# Mutating a nanobody against a DUF3006 domain protein

The starting design was a nanobody (VHH) modelled against a DUF3006 domain-containing protein from Nanoarchaeota, with its three CDR loops and part of its framework spread across the target's strands and an adjacent helix.

Target sequence: MYEGFLHLNEGLIYGVIREIKKDRILVEAGGERKYYDLEAIPMGISEGDYVRLFVRDGKVFFIEKLSREEYEEFRRILEDLIKLK

Starting nanobody: QVQLVETGGGLVQPGGSLKLSCAASGSVLRILFAGWYRQAPGKQRELVATMFGDLSRNSEDSVKGRFTISRDNAKNTVYLQMNSLKPEDTAVYYCNADILSDDLRSYWGQGTQVTVSS

Co-folded model of the target and the binder:
């Protein structure tokens, strides 16, 4: 798909796919939802999937499906780090 | 800031093994995600293996059972053990990591060449 090496202004997002259309996806992260532009729908992603993605200028340069276990581990790590403050 | 450097690539005969290393340097508080990707000439970059904490996953059927991702938290280093190598595994291998320092950011290494040829 896309190569995945991005410029310094790349944005990292972990979220849930809420909607897939031909040219964009709706991603939910932190209780907020936002559309991001896609050139093509990557193989193997569906609504309800957990994902990590890189976005630049509102466009998806890289997107990967995560398992439920992987997403829950990410959330657990973040929760532990917040508690350490 | 944070920098990722891959090592361990090289020329190996079919059936051989290599272990790649991806070392993170700089102010690293936590590596949340690590992944190995590869790109052969004229092909798209593809996911090989990922790891969240202690969870690991091989993403491509062609490497299942042959490649294993692991990490050494004390060294901030992620590894890819590659066994039973085939000519089809020839590619530049890249590591990617989502690393917490001041903030959470994604970093890519410059890649290491793996060539499997008799």
């Amino acid at each position: 798909m896309y190569e995945g090496f991005l410029h310094l202004n790349e944005g990292l997002i972990y979220g849930v796919i809420r909607e897939i259309k031909k040219d964009r996806i709706l991603v939910e992260a932190g209780g907020e939802r936002k559309y991001y532009d896609l050139e093509a729908i990557p193989m193997g992603i569906s609504e309800g999937d957990y994902v990590r993605l890189f976005v630049r200028d509102g466009k998806v340069f890289f997107i990967e499906k995560l398992s439920r276990e992987e997403y829950e581990e990410f959330r657990r790590i973040l929760e532990d780090l917040i508690k350490l403050k | 800031q944070v920098q990722l450097v891959e090592t361990g690539g090289g020329l190996v005969q079919p059936g051989g093994s290599l272990k790649l290393s991806c070392a993170a340097s700089g102010s690293v508080l936590r590596i949340l995600f690590a992944g190995w990707y590869r790109q052969a000439p004229g092909k798209q970059r593809e996911l090989v293996a990922t790891m969240f904490g202690d969870l690991s996953r091989n993403s491509e059927d062609s490497v299942k059972g042959r490649f294993t991702i692991s990490r050494d938290n004390a060294k901030n280093t992620v590894y890819l053990q590659m066994n039973s190598l085939k000519p089809e595994d020839t590619a530049v291998y890249y590591c990617n990591a989502d690393i917490l320092s001041d903030d959470l950011r994604s970093y890519w290494g410059q890649g290491t060449q793996v060539t499997v040829s008799s």

Residues are numbered sequentially along each chain, not by an antibody scheme. All structures were predicted, and every judgment of binding was computed from them rather than measured.

On the target's helix, the nanobody's L32 lay against F74, I77 and L78, and its L100 against L81. In CDR2, F52 and L55 covered the area around target E70, to which T50 and R57 made polar contacts. On the strands, target R52 was met by the nanobody's F33, Y37, N96 and D98, while nanobody L104 and S106 rested on target L12.

Each design below added nanobody mutations to the parent, meaning the best design up to that point.

## 1. L32H and T50Q

L32H with T50Q left predicted binding about unchanged. In CDR1, the more polar histidine kept target I77 but exchanged F74 and L78 for E73. In CDR2, Q50 lost the threonine's hydrogen bond to target E70 and only grazed E64. The nanobody moved, and new contacts, including a hydrogen bond from its S56 to target E70, may have offset the losses. The starting design remained the parent.

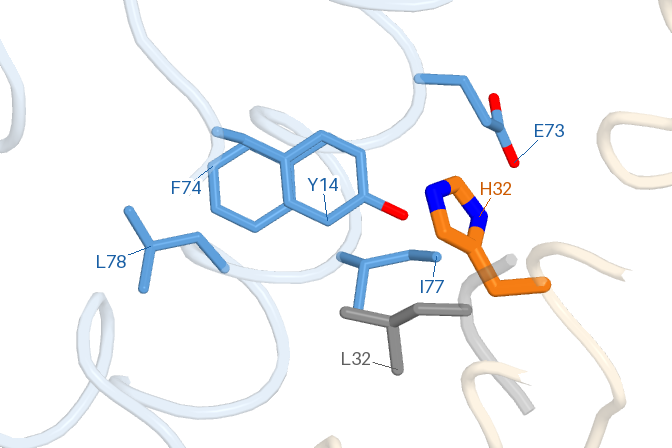
L32H near target E73, F74, I77 and L78, with the old side chain gray, the new one orange and target residues blue. Throughout, dashed lines are the polar contacts of just the one model drawn; the text counts only contacts that most of the models share.

## 2. F52L and D98F

F52L and D98F together gave a much poorer predicted binder and were discarded. The nanobody's F52 had covered target Y14, L66, E70 and F74, while D98 in CDR3 had formed a hydrogen bond to target Y14 and a salt bridge with target R52. Phenylalanine can make neither bond, a plausible cause, but the complex could not be modelled reliably and the two mutations could not be separated.

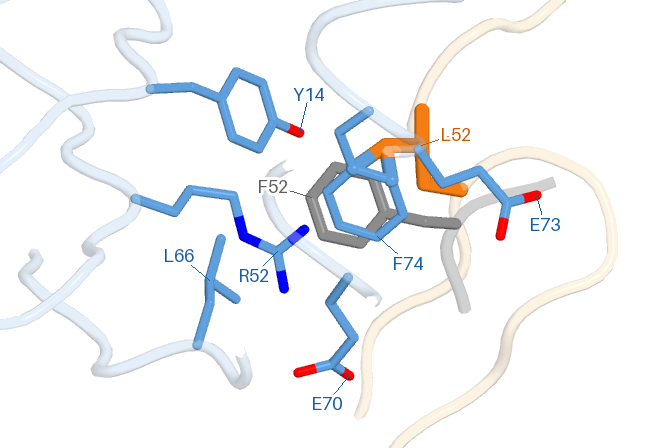
F52L with target Y14, R52, L66, E70 and F74.

## 3. R57G and D103E

The pairing of R57G with D103E was predicted to improve binding. Glycine removed a CDR2 salt bridge to target E70, and T50 also lost its hydrogen bond there. In CDR3, E103 brushed target F5 and H7, where aspartate had made no lasting contact. The nanobody's D54 gained a backbone hydrogen bond with target E73, although this brought like charges close. These contacts did not readily explain the gain, but the salt bridge appeared dispensable. This design became the parent.

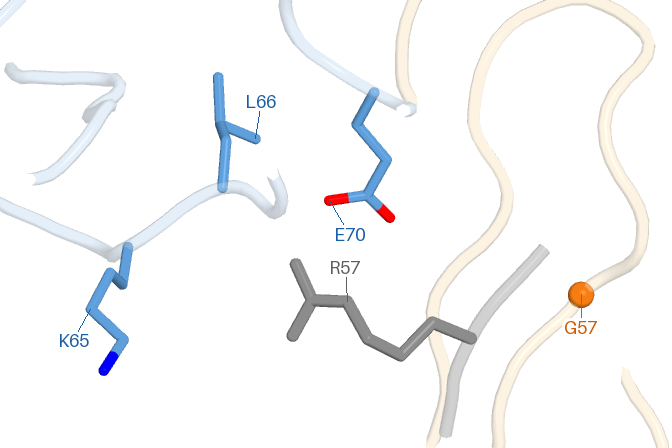
R57G beside target K65, L66 and E70.

## 4. L32I and F52L

L32I combined with F52L was expected to enhance affinity, and both were carried forward. I32 held the same target residues as leucine, F74 and I77. The smaller L52 gave up target Y14 but kept L66, E70, E73 and F74, and the nanobody's L104 now reached F74 too. Aliphatic side chains may fit well around that ring. The result also pointed to D98F as the likelier problem in design 2.

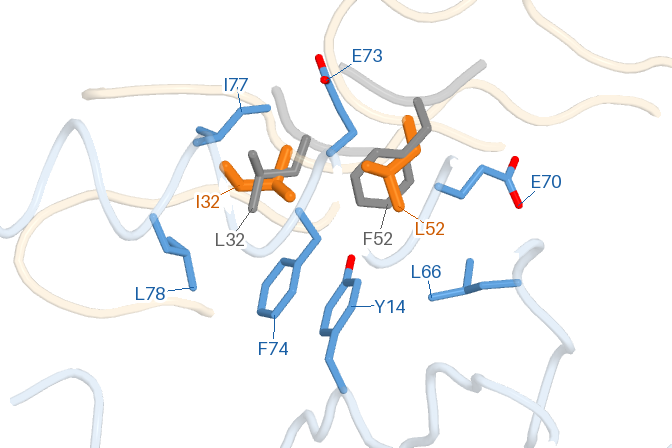
F52L and L32I with target Y14, L66, E70, E73, F74 and I77.

## 5. L52I and G53P

The design carrying L52I and G53P was predicted to bind far worse and was not kept. I52 retained target E70 and E73 but lost the hydrophobic L66 and F74. P53 leaned on target I77, which glycine had only skimmed, and the nanobody's D54 traded its backbone hydrogen bond with target E73 for a salt bridge to R76. Isoleucine's earlier branching or proline's rigidity may have spoiled the fit of CDR2.

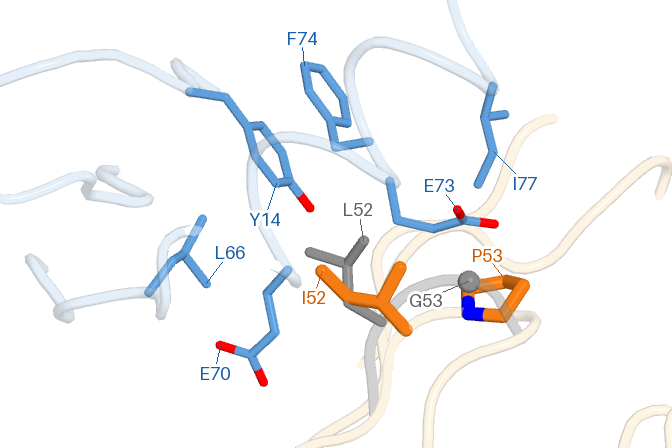
L52I and G53P near target L66, E70, E73, F74 and I77.

## 6. L29K, N58S, D102N and L104F

L29K, N58S, D102N and L104F were computed to be roughly neutral as a set, so the parent stood. In CDR3, F104 kept leucine's contacts with target L12, Y14 and F74 and added F5. In CDR1, K29 gave up the hydrophobic contact with target L81, and I32 moved from target F74 to Y14. Positions 58 and 102 were marginal before and after. Gains and losses may have cancelled.

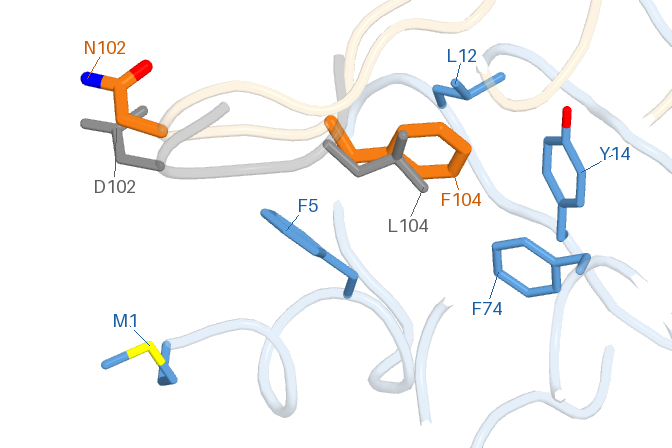
L104F and D102N with target F5, L12, Y14 and F74.

## 7. L55I, L100V, D102E and R105E

Introducing L55I, L100V, D102E and R105E produced a better predicted binder, which became the parent. I55 still lay along target E69, E70 and E73, and V100 still met target L81. The new CDR3 glutamates made little or no contact. Elsewhere, the nanobody's R30 gained target L81 and its framework W108 gained F62, although D54 lost its backbone hydrogen bond. Broader nonpolar contact may explain the improvement, but no single mutation could be credited.

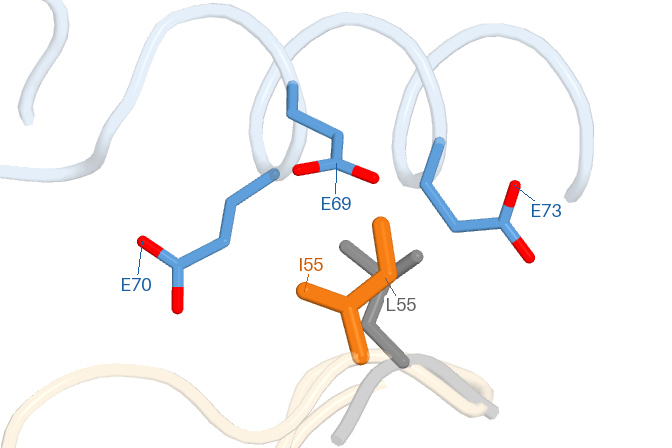
L55I against target E69, E70 and E73.

## 8. D98F and E103D

D98F with E103D was predicted to impair binding severely, and the parent was retained. No dependable model of the complex emerged. E103D merely restored the starting residue at a position without stable contact, whereas D98F again removed the carboxylate that bonded to target Y14 and R52. The repeated result suggested that this polar anchor mattered.

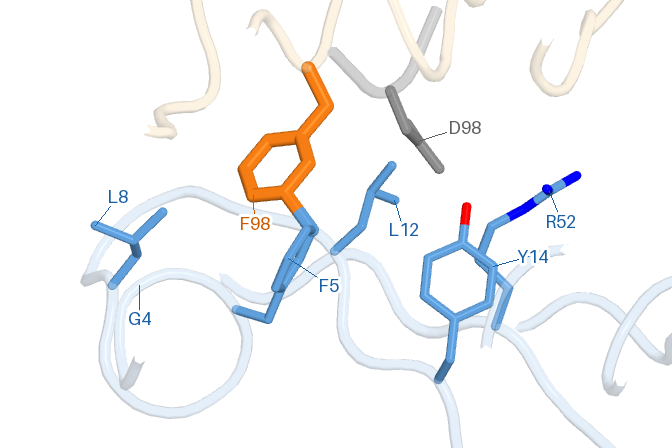
D98F with target F5, L12, Y14 and R52.

## 9. L29I, N96A, V100R and L104I

The combination of L29I, N96A, V100R and L104I was computed to be strongly unfavorable and was dropped. The nanobody bound in a different orientation. I29 lost target L81, and R100 left it for a hydrogen bond to the backbone of target I82. A96 touched target F54 instead of bonding to R52, and I104 abandoned target F5, L12, Y14 and F74 for H7 and I82. Disturbing several anchors at once probably undid the original arrangement.

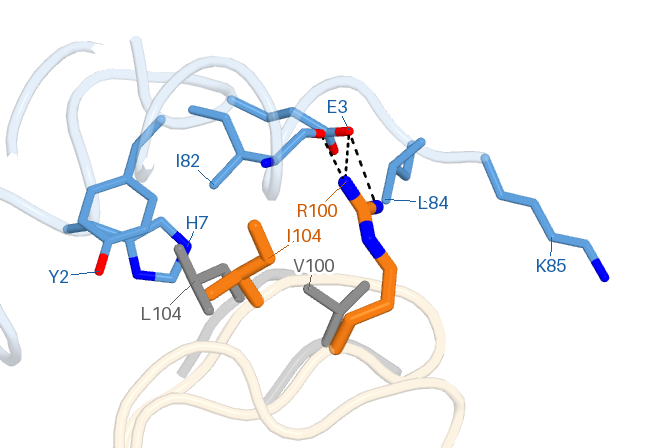
L104I and V100R near target H7, I82, L84 and K85, with the old binder laid onto the new pose.

## 10. F33L and N96Y

F33L and N96Y were expected to reduce affinity and were not adopted. In CDR1, L33 still lay against target R52, but in CDR3 the bulky Y96 lost asparagine's hydrogen bond to that arginine and made only glancing contacts. The framework Y37 also lost its bond to target R52, and W108 left target F62. Tyrosine may have crowded this polar cluster, though losing the ring at position 33 could have contributed.

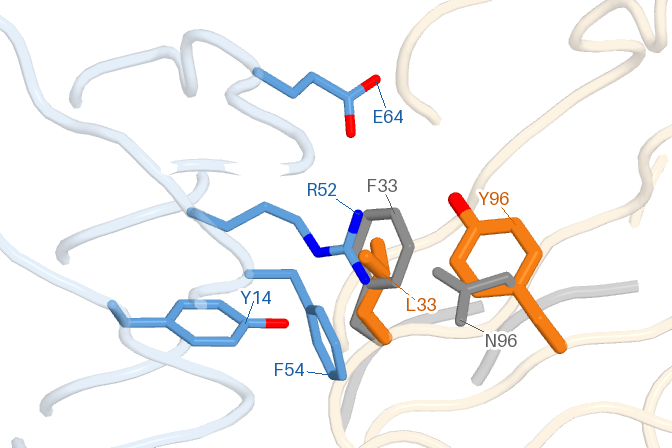
F33L and N96Y with target Y14, R52, F54 and E64.

## 11. E105F and S106E

With E105F and S106E, the nanobody was a much poorer predicted binder, so the parent stayed. Position 105 only brushed target L12 with either side chain. E106 formed a salt bridge with target R52, replacing serine's contacts with L12 and F54. Meanwhile, the nanobody's Y37 lost its hydrogen bond to that arginine and W108 lost target F62. The new charge pair may have disrupted more than it supplied.

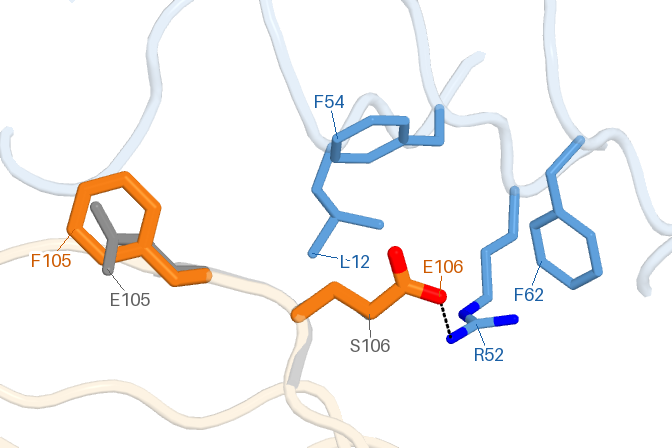
S106E and E105F with target L12, R52, F54 and F62.

## 12. I32F, G57S, N96L and L104F

I32F, G57S, N96L and L104F were together predicted to impair binding greatly and were rejected. F32 extended to target L81 and S57 grazed E70, but the nanobody shifted. L96 lay against target L12 and F54, and neither it nor Y37 bonded to target R52. F104 left leucine's hydrophobic patch for target H7. Since design 6 had accommodated L104F, the other mutations, perhaps chiefly N96L, seemed likelier causes.

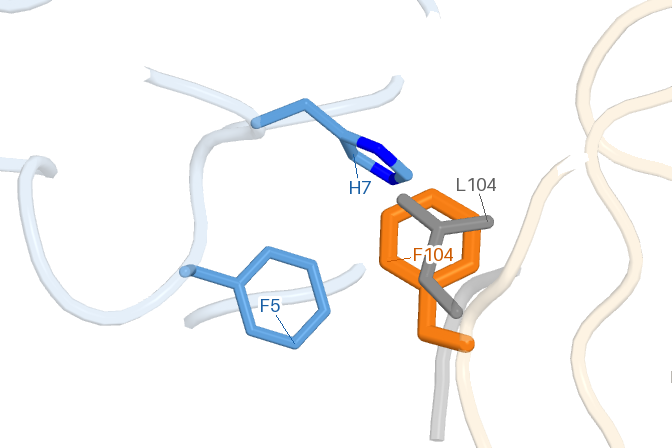
L104F near target F5 and H7, with the old binder laid onto the new pose.

## 13. L29Y, G53D, N58H and N96T

A design with L29Y, G53D, N58H and N96T was predicted to bind far worse and was set aside. In the parent, L29 had met target L81, G53 had sat close to target E73, N58 had lacked a stable contact and N96 had bonded to target R52. An aspartate near E73 might be repelled, and threonine might not reach the arginine, but no trustworthy pose was available to check either idea.

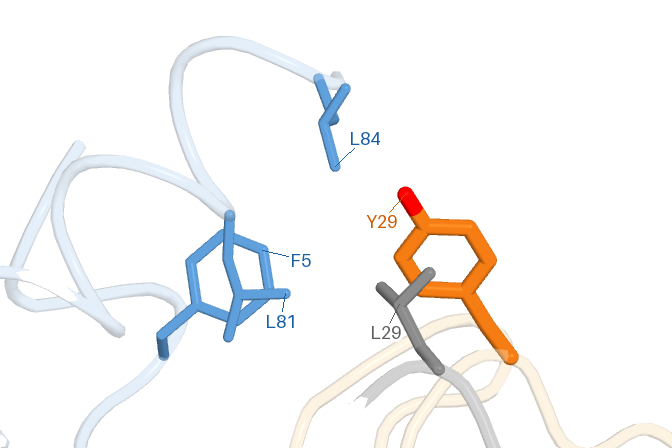
L29Y beside target F5, L81 and L84.

## 14. I32W and D54L

I32W paired with D54L was expected to reduce affinity sharply, leaving the parent in place. W32 kept target F74 and I77, added E73 and hydrogen-bonded to Y14. L54 lost aspartate's slight contact with target E73. However, the nanobody's L29 and R30 both came off target L81, and its L52 lost E73. The large indole may have pushed neighboring residues away from the helix.

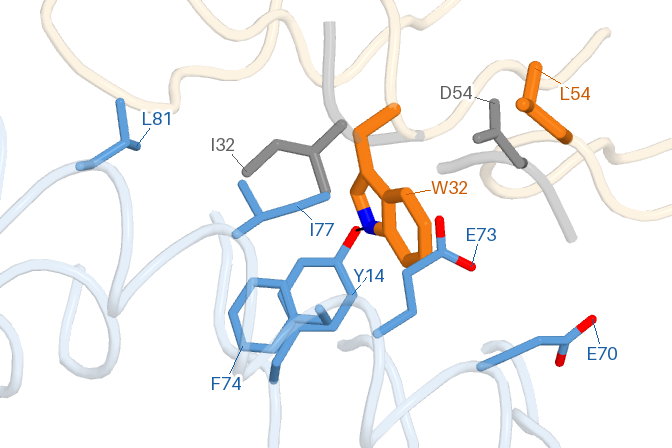
I32W and D54L with target Y14, E73, F74, I77 and L81.

## 15. F33V and L52E

F33V and L52E were computed to be highly unfavorable and went no further. The nanobody could not be placed with confidence. Valine shortened the side chain that had covered target R52. Glutamate put a negative charge where leucine had lain among target L66, E70, E73 and F74, so burial and repulsion were both plausible penalties.

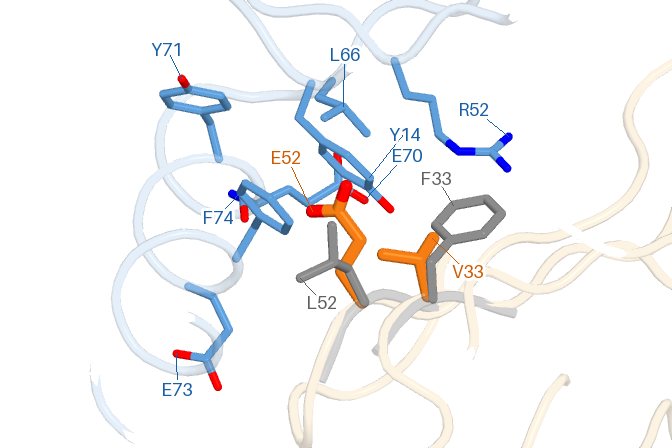
L52E and F33V with target R52, L66, E70, E73 and F74, the variant laid onto the earlier design's pose.

## 16. F33Y and N96D

Combining F33Y with N96D gave a far poorer predicted binder, and neither was retained. Y33 kept target R52 and added L12. D96 might have paired with that arginine, but instead lost asparagine's hydrogen bond and lay against target F54. The nanobody's Y37 also released target R52, while L29 and R30 left target L81. Complementary charge apparently could not substitute for the original bonding geometry.

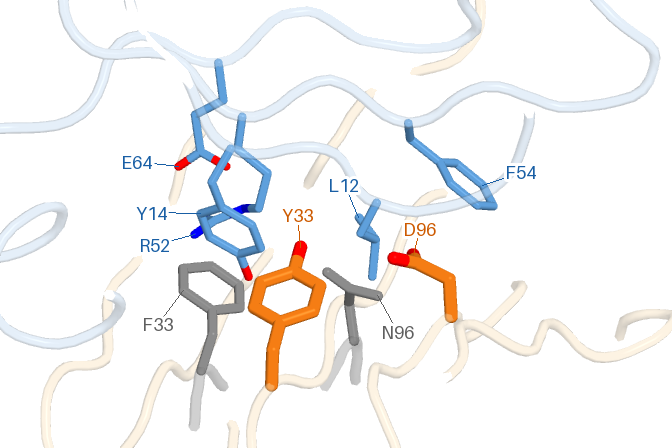
F33Y and N96D with target L12, R52, F54 and E64.

## 17. F33Y, L52G, G57I and S106T

The set F33Y, L52G, G57I and S106T was predicted to bind much worse and was discarded. As the nanobody shifted, Y33 gained a hydrogen bond to target E64, T106 gained one to target R52, and CDR2 formed new bonds to target E70, though I57 made no lasting contact. G52 lost target L66 and F74, I55 lost target E69 and E70, and L104 lost target F74. The added polar contacts seemingly did not repay the lost packing.

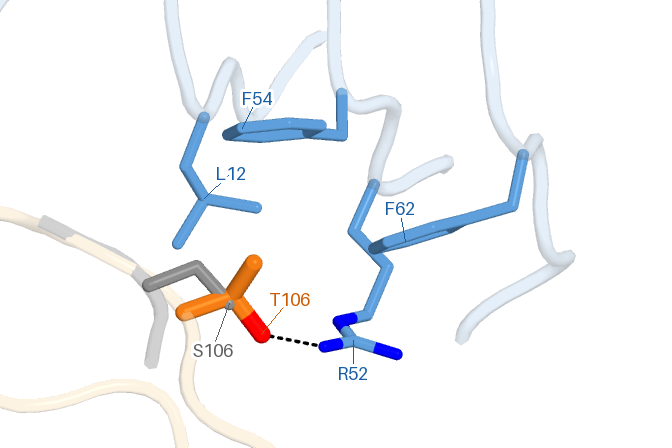
S106T with target L12, R52, F54 and F62.

## 18. I55M and L104D

I55M together with L104D was expected to reduce affinity substantially, so the parent was unchanged. M55 preserved isoleucine's contacts with target E69, E70 and E73. D104 kept target F5 and bonded to the backbone of G4, but lost L12, Y14 and F74 as the nanobody moved. Placing a charge on this hydrophobic patch was the likelier cause.

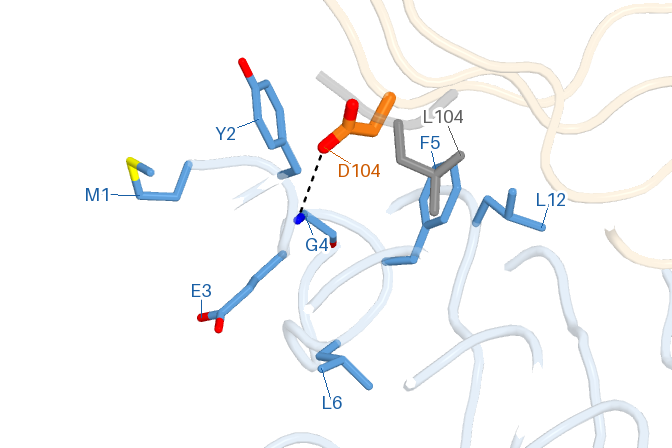
L104D near target G4, F5 and L12.

## 19. G57Y and N96H

G57Y and N96H were computed to be very unfavorable and were not kept. Y57 only skimmed target E70, where glycine had made no stable contact. H96 maintained a hydrogen bond to target R52 and reached F62, yet the nanobody's Y37 and W108 lost their respective contacts with those residues. The larger ring may have displaced its neighbors, suggesting that bonding from position 96 was not enough by itself.

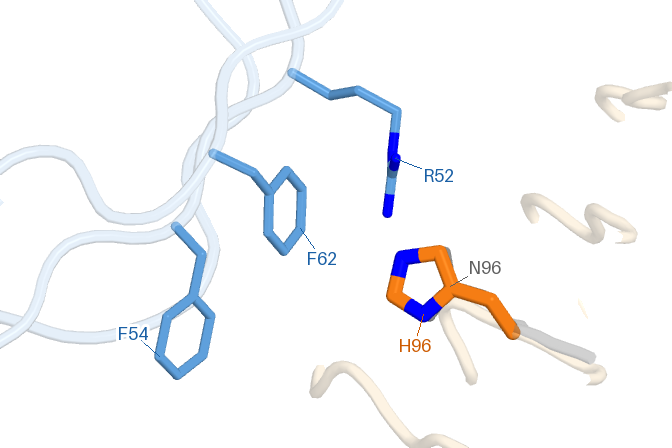
N96H with target R52, F54 and F62.

## What the predictions favored

Design 7 was the best overall, with a confidently modelled interface and far better predicted binding than the start. It carried L32I, F52L, L55I, R57G, L100V, D102E, D103E and R105E.

Final nanobody: QVQLVETGGGLVQPGGSLKLSCAASGSVLRIIFAGWYRQAPGKQRELVATMLGDISGNSEDSVKGRFTISRDNAKNTVYLQMNSLKPEDTAVYYCNADIVSEELESYWGQGTQVTVSS

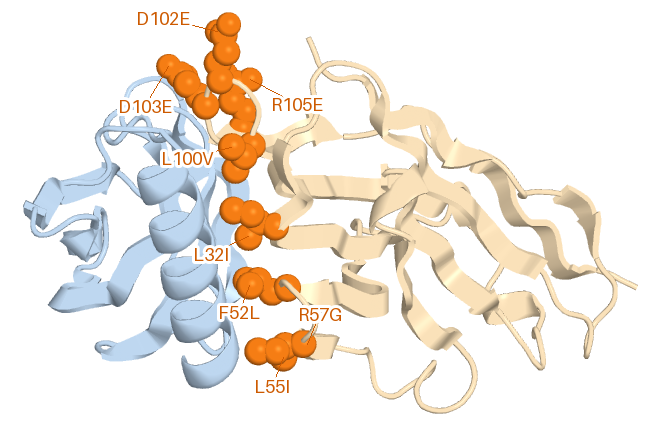
The whole final complex, with the target pale blue, the binder pale orange and side chains that differ from the start as orange spheres.

On the target's strands, the predictions favored an intact polar cluster around R52: the nanobody's D98 supplying a salt bridge and also bonding to target Y14, its N96 and Y37 supplying hydrogen bonds, and its F33 lying alongside. Every design that altered nanobody position 33, 96 or 98 was predicted to bind worse, although always with other mutations present. Next to this cluster, the small S106 and the aromatic W108 covered target L12, F54 and F62.

Along the helix, the predictions favored moderately sized aliphatic side chains: nanobody I32 against target F74 and I77, L52 against L66 and F74, I55 along the glutamates, and L29 and V100 against L81. Position 104 suited a hydrophobic residue spanning target F5, L12, Y14 and F74, while position 57 needed no salt bridge.

The predictions argued against charge at nanobody positions 52, 104 and 106, glycine at 52, proline at 53, and large rings at 32, 96 or 98, with the caveat that none was tested alone. New hydrogen bonds and salt bridges did not rescue designs that had disturbed the cluster around target R52 or the hydrophobic packing around target F74.